The starting design was a helical minibinder of 94 residues that laid its third and fourth helices across the strands and neighboring loops of its target, uncharacterized protein C338.12 from Schizosaccharomyces pombe. All structures and changes in binding described here came from calculation, not experiment.

Target sequence: MSQKSYIVQLKDSVDPASMDKIKSDLEASGAKIGHTYDTVFKGFSVSLPENAVDALSAHPEIQHFEPDQEMHTMKKD

Starting design: SLRRAVRRFRRDLEEIERALERGDFREAVRRMRRLIKGLLGVTESPDLRETLRIFLRLLERAARKGVFNDPEKGMEFLETQRKHLAKVVELIAQ

Computed backbone of the complex, before any changes:
């Protein structure tokens, strides 16, 4: 089962309790929460199974999310 | 000096704002990348340095995903990153 890492940016208005609830919801979907960011932007890193990426779209509090690692769609032979 | 660096960073933010007002997303991104690299040159906080590297990746991936081909999405994305970069500059200025 392949896991993908993402950086999640939340809206600046999100409070810590709401962030914790989002993390818990994602964990229930099979996610593993990594580092939390709260100095400049609110967010966290997360590792999700490939089939659970839609869970990120279910939270309106999430302003942006992007893959955390380099995407290599082509390799030289 | 830090005071001189902060003045330069604030000018960079003004130039980014002007580029966005013109809809020149390419120039805005170029200046944002330069600003981020300058901030990395003066910041020792590991969390802040990681945040700045995340912003570089976000800019690169937004370009690859075609975000800047849609003027509304491009503006929303870049204004968000501009505001976050402004916060970094002010944290360093304290």
């Amino acid at each position: 089962m392949s896991q993908k890492s993402y950086i999640v940016q939340l809206k600046d208005s999100v409070d810590p309790a709401s962030m914790d609830k989002i993390k818990s919801d994602l964990e229930a979907s099979g996610a593993k929460i990594g580092h939390t960011y709260d100095t400049v932007f609110k967010g966290f890193s997360v590792s999700l199974p490939e089939n659970a990426v839609d869970a990120l779209s279910a939270h309106p509090e999430i302003q942006h999310f992007e893959p955390d690692q380099e995407m290599h769609t082509m390799k030289k032979d | 000096s830090l005071r001189r660096a902060v003045r330069r960073f604030r000018r960079d933010l003004e130039e980014i704002e002007r580029a966005l007002e013109r809809g020149d997303f390419r120039e805005a991104v170029r200046r944002m990348r330069r600003l981020i690299k300058g901030l990395l040159g003066v910041t020792e906080s590991p969390d802040l340095r990681e945040t700045l590297r995340i912003f570089l990746r976000l800019l690169e991936r937004a370009a690859r995903k075609g975000v800047f081909n849609d003027p509304e999405k491009g503006m929303e994305f870049l204004e968000t990153q501009r505001k976050h970069l402004a916060k970094v500059v002010e944290l360093i200025a304290q």

The binder's T51, F55 and H84 gathered around the target's hydrophobic loop residues V40 and F41, with K87 and V88 also resting on V40. Binder I54 lay against target I7 and Y37, while binder E50 and T80 hydrogen-bonded to target Y37 and Q63, respectively. Farther along, helix 3 met an acidic stretch of the target, where binder R57 formed a salt bridge with D68, and binder L58 and R61 leaned on E66.

The first round swapped I to V at position 54, in helix 3, and was predicted to be harmless. Valine, shorter by one carbon, still reached target I7 but no longer met Y37, suggesting that this part of the packing was dispensable. With nothing gained, the starting sequence remained the working design.

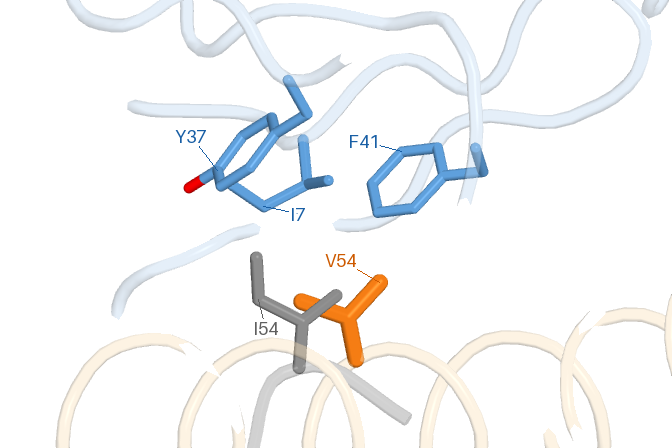
The I to V swap at position 54, with the old side chain in gray, the new one in orange, and target I7, Y37 and F41 in blue. Throughout, dashed lines are the polar contacts of just the one model drawn; a bond that most other predictions lack is treated as absent in the text.

Round two combined R to E at position 61, F to R at position 77 and Q to S at position 81, leaving predicted affinity about the same. Binder E61 hydrogen-bonded to target Q69 but placed a negative charge beside target E66. In helix 4, the new R77 lay against target H64 and formed a salt bridge with E66, while S81 gave up a marginal contact with target Q9. The attraction may have offset the repulsion, and the set was not kept.

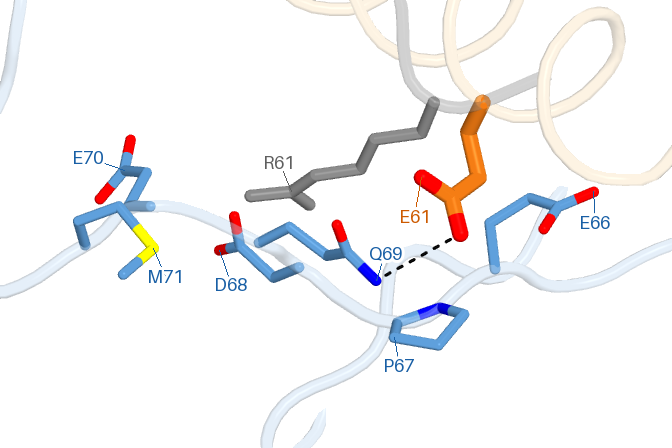
The R to E swap at position 61, beside target residues E66 through M71.

In round three, E to Q at position 50, T to I at position 51 and R to K at position 61 were together disfavored by the calculation. The original residues had touched target Y37, the V40 and F41 loop, and E66 and P67, respectively. The variant could not be placed reliably on the target, so no contact or single swap could be blamed, and it was dropped.

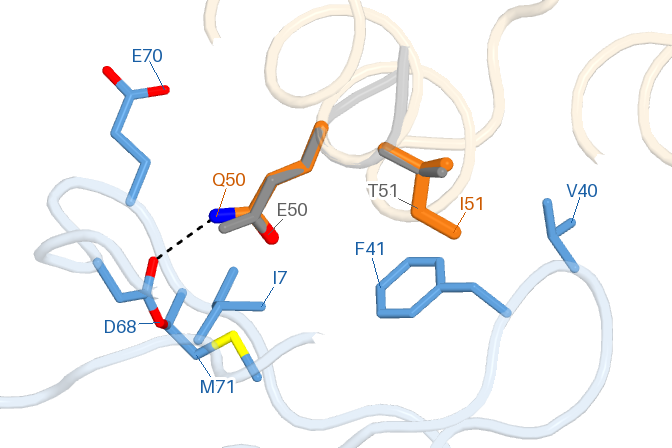
E to Q at position 50 and T to I at position 51, with the old binder overlaid on the new pose near target I7, V40, F41 and D68.

Round four swapped L to T at position 58 and was expected to enhance affinity. Leucine had offered only a nonpolar surface to target E66, whereas threonine hydrogen-bonded to it and rested against target H64. Binder K65 also gained a hydrogen bond to the backbone of target F65. A small hydroxyl-bearing side chain probably suited this polar strand surface better, and T58 entered the working design.

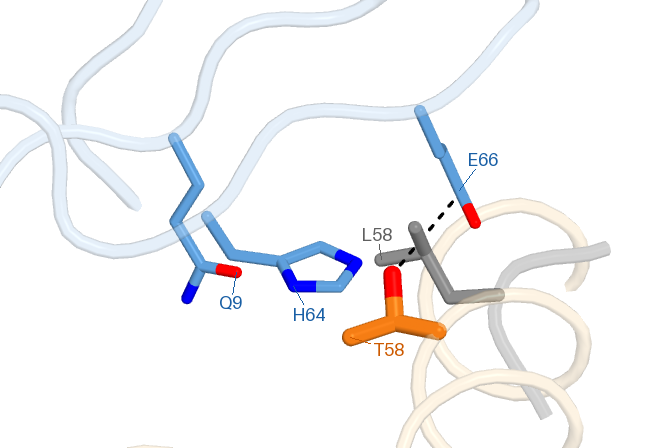
The L to T swap at position 58, with target Q9, H64 and E66.

The calculation was indifferent to round five, E to D at position 50. The shorter acid preserved the hydrogen bond to target Y37, so either carboxylate apparently could serve the tyrosine. Elsewhere, binder R61 gained contact with target Q69 and binder K65 lost its backbone bond. The working design was unchanged.

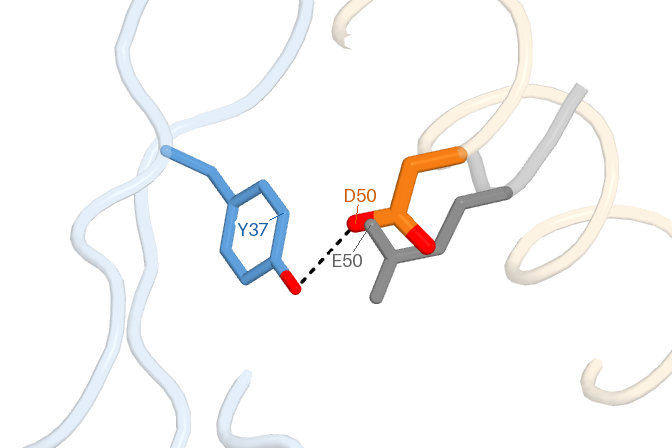
The E to D swap at position 50, with target Y37.

Round six, A to E at position 5, was predicted to be harmless. This position lay in helix 1, where neither residue made lasting contact with the target. Some interface contacts shifted without evident net effect, and alanine was retained.

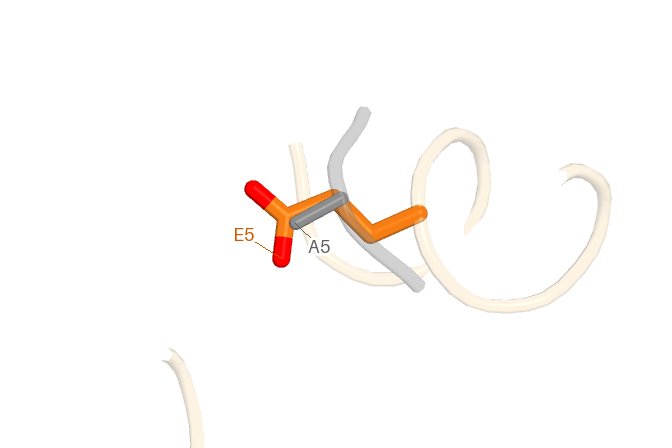
The A to E swap at position 5, with no target residue near enough to draw.

Swapping H to Y at position 84 in round seven was expected to reduce affinity. Histidine, in helix 4, had hydrogen-bonded to target D12 while lying against V40 and F41. The larger tyrosine kept that packing and reached target Q9, but traded the D12 bond for one to the backbone of target L10. Meanwhile, binder R57 lost its salt bridge to D68, and binder T58 its hydrogen bond to E66. Accommodating the bigger ring may have disturbed these polar pairings, and histidine stayed.

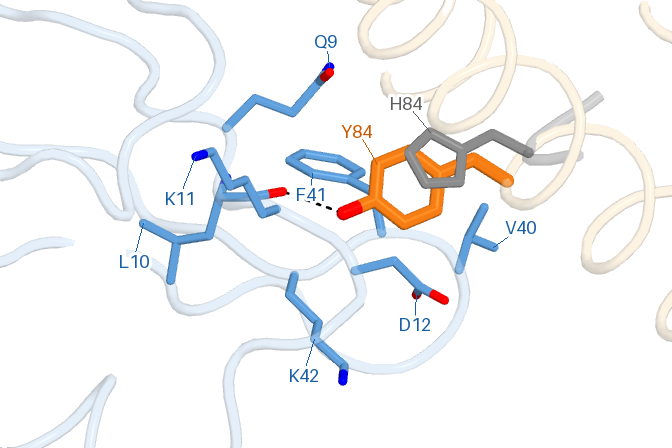
The H to Y swap at position 84, with target Q9, L10, D12, V40 and F41.

Round eight, E to R at position 76, made no appreciable difference to predicted binding. This helix 4 glutamate had only grazed target K11 and Q63, and arginine merely brushed Q63. The site seemed too peripheral for a charge reversal to matter, and the swap was set aside.

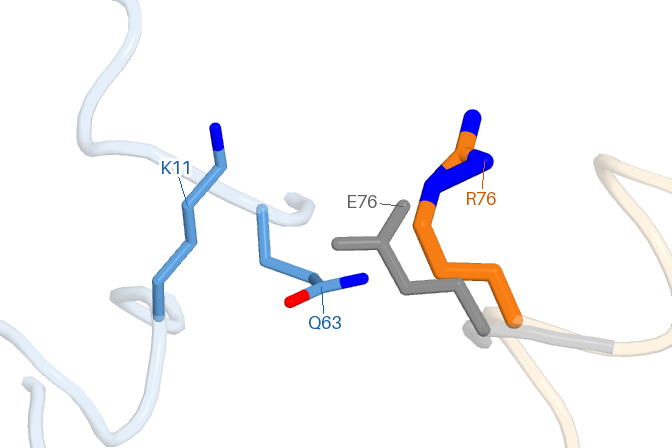
The E to R swap at position 76, with target K11 and Q63.

Round nine brought together E to D at position 50, F to K at position 55 and A to M at position 62, a combination favored by the calculation. Binder D50 kept the bond to target Y37, K55 largely withdrew from target V40 and F41, where phenylalanine had sat, and M62 came just within reach of target H64. These contacts did not explain the gain. D50 had been neutral alone, and the other swaps were not separated, so all three were carried forward without individual credit.

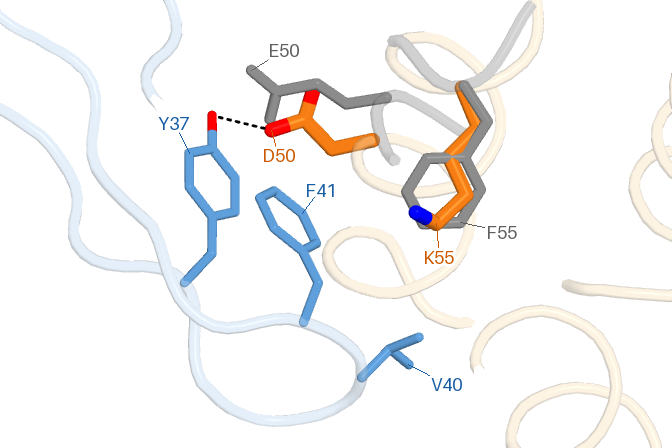
F to K at position 55 and E to D at position 50, with target Y37, V40 and F41.

In round ten, K to I at position 87 was predicted to be neither helpful nor harmful. Lysine had rested on target V40 and, in the working design, hydrogen-bonded to its backbone. Isoleucine kept only the nonpolar contact, which suggested that the bond contributed little. The swap was not adopted.

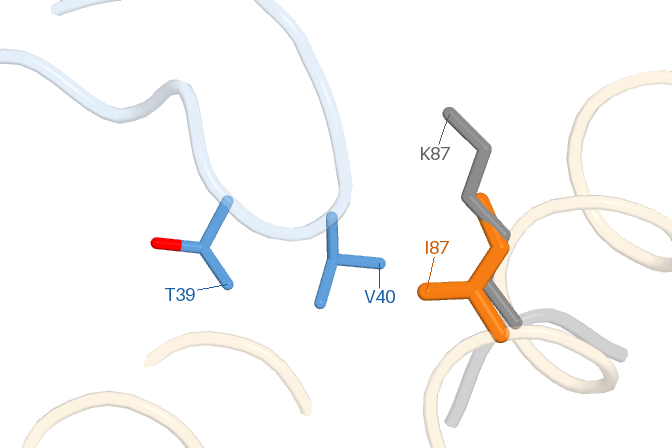
The K to I swap at position 87, with target T39 and V40.

Round eleven swapped R to M at position 61 and was predicted to be harmful. By then arginine formed a salt bridge with target E66, which uncharged methionine could only lie against. Binder R57 also lost its bridge to D68, and new packing between helix 3 and target M71 evidently did not compensate. A need for positive charge near E66 would also fit round two, where R77 supplied it as R61 was removed. Arginine was kept.

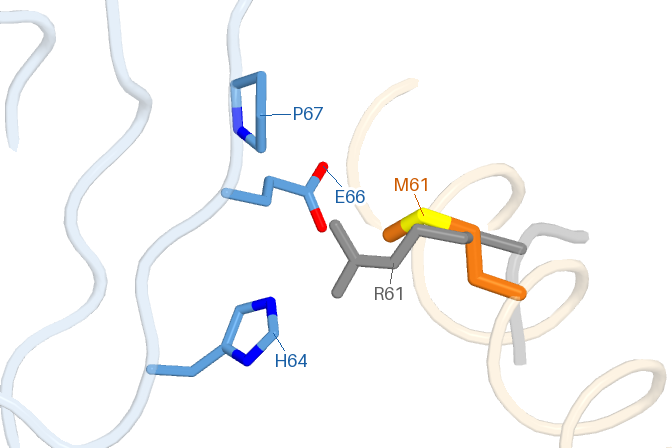
The R to M swap at position 61, with target H64, E66 and P67.

The calculation slightly favored round twelve, K to R at position 65. Neither side chain held a steady contact with the target at this stage, although binder T58 gained packing against target E66. Any benefit was presumably indirect, and R65 joined the working design.

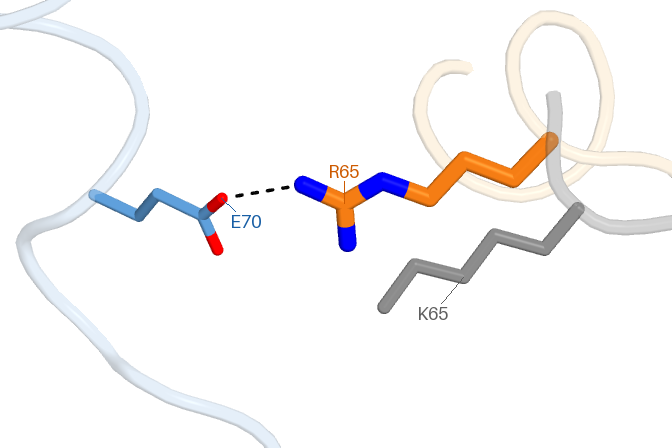
The K to R swap at position 65, with target E70.

Round thirteen combined R to A at position 22, T to F at position 58 and R to A at position 64, and was expected to reduce affinity slightly. Positions 22 and 64 had no lasting target contact before or after. Phenylalanine spread across target I7, Q9, H64 and E66 but could not supply threonine's hydrogen bond, and binder R57 and R61 lost their salt bridges to D68 and E66. Broader packing seemed not to repay the polar losses, and the set was discarded.

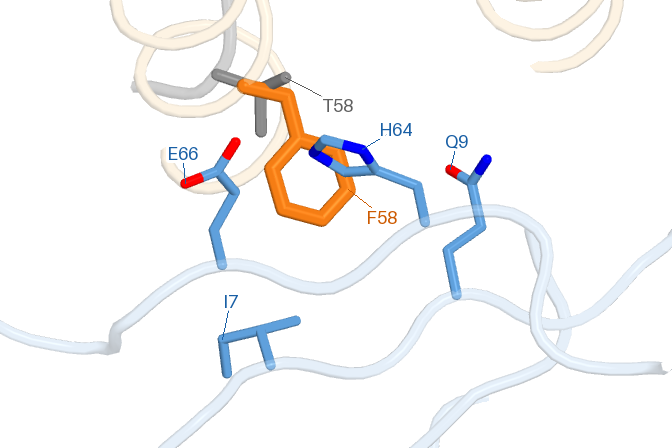
The T to F swap at position 58 in round thirteen, with target I7, Q9, H64 and E66.

In round fourteen, D to Q at position 47, T to F at position 58 and L to S at position 91 were strongly disfavored by the calculation. Phenylalanine again exchanged the E66 hydrogen bond for wider packing, and binder R57 and R61 lost bonds to the target backbone. Binder Q47 gave up a faint contact with target H35, S91 did likewise with target T39 and V40, and binder K87 left V40. The steeper decline than in round thirteen hinted at a cost from position 47 or 91, though neither was isolated. None of the swaps was kept.

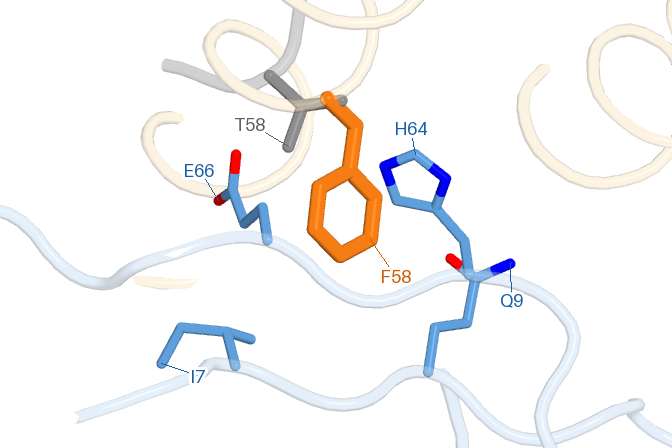
The T to F swap at position 58 in round fourteen, with target I7, Q9, H64 and E66.

Round fifteen, L to R at position 56 in helix 3, was predicted to be slightly helpful. Neither residue engaged the target steadily, though binder F77 newly settled against target Q63. The contacts offered no direct explanation, and R56 was carried forward.

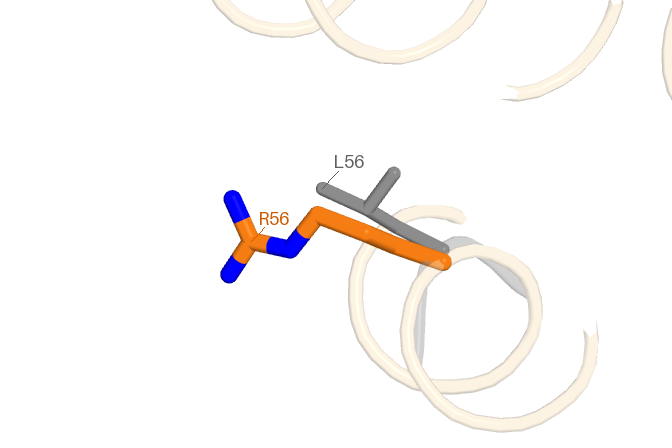
The L to R swap at position 56, with no target residue near enough to draw.

The resulting design, carrying D50, K55, R56, T58, M62 and R65, was the best overall. It was predicted to bind far better than the starting design, with moderate confidence in the modelled interface.

Final design: SLRRAVRRFRRDLEEIERALERGDFREAVRRMRRLIKGLLGVTESPDLRDTLRIKRRTLERMARRGVFNDPEKGMEFLETQRKHLAKVVELIAQ

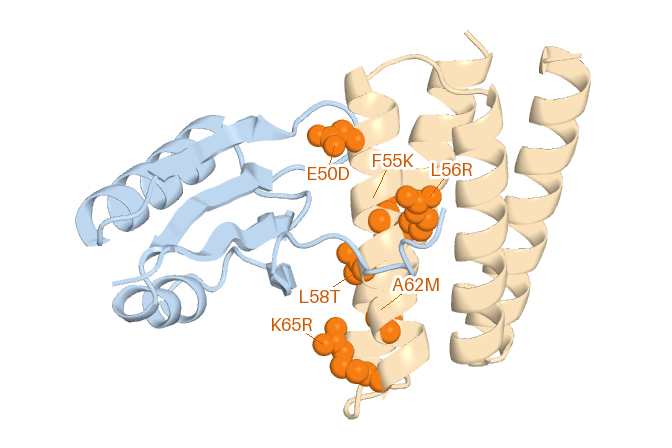
The final complex, with the target in pale blue, the binder in pale orange, and side chains that differ from the start as orange spheres.

Taken together, the predictions favored a binder that covered the target's hydrophobic patches while meeting its acidic stretch with polar partners. Binder T51, H84, K87 and V88 surrounded the target's V40 and F41 loop, with histidine, which also bonded to target D12, preferred over tyrosine at position 84. An aromatic ring at position 55 was not required. Either branched aliphatic residue tried at position 54 served against target I7, as did either acid at position 50 against target Y37. Facing target E66 and D68, the calculation favored a small hydrogen-bonding threonine at position 58, flanked by arginines at positions 57 and 61. It argued against removing positive charge there without replacement, and against bulkier rings that widened the packing at the expense of these hydrogen bonds and salt bridges.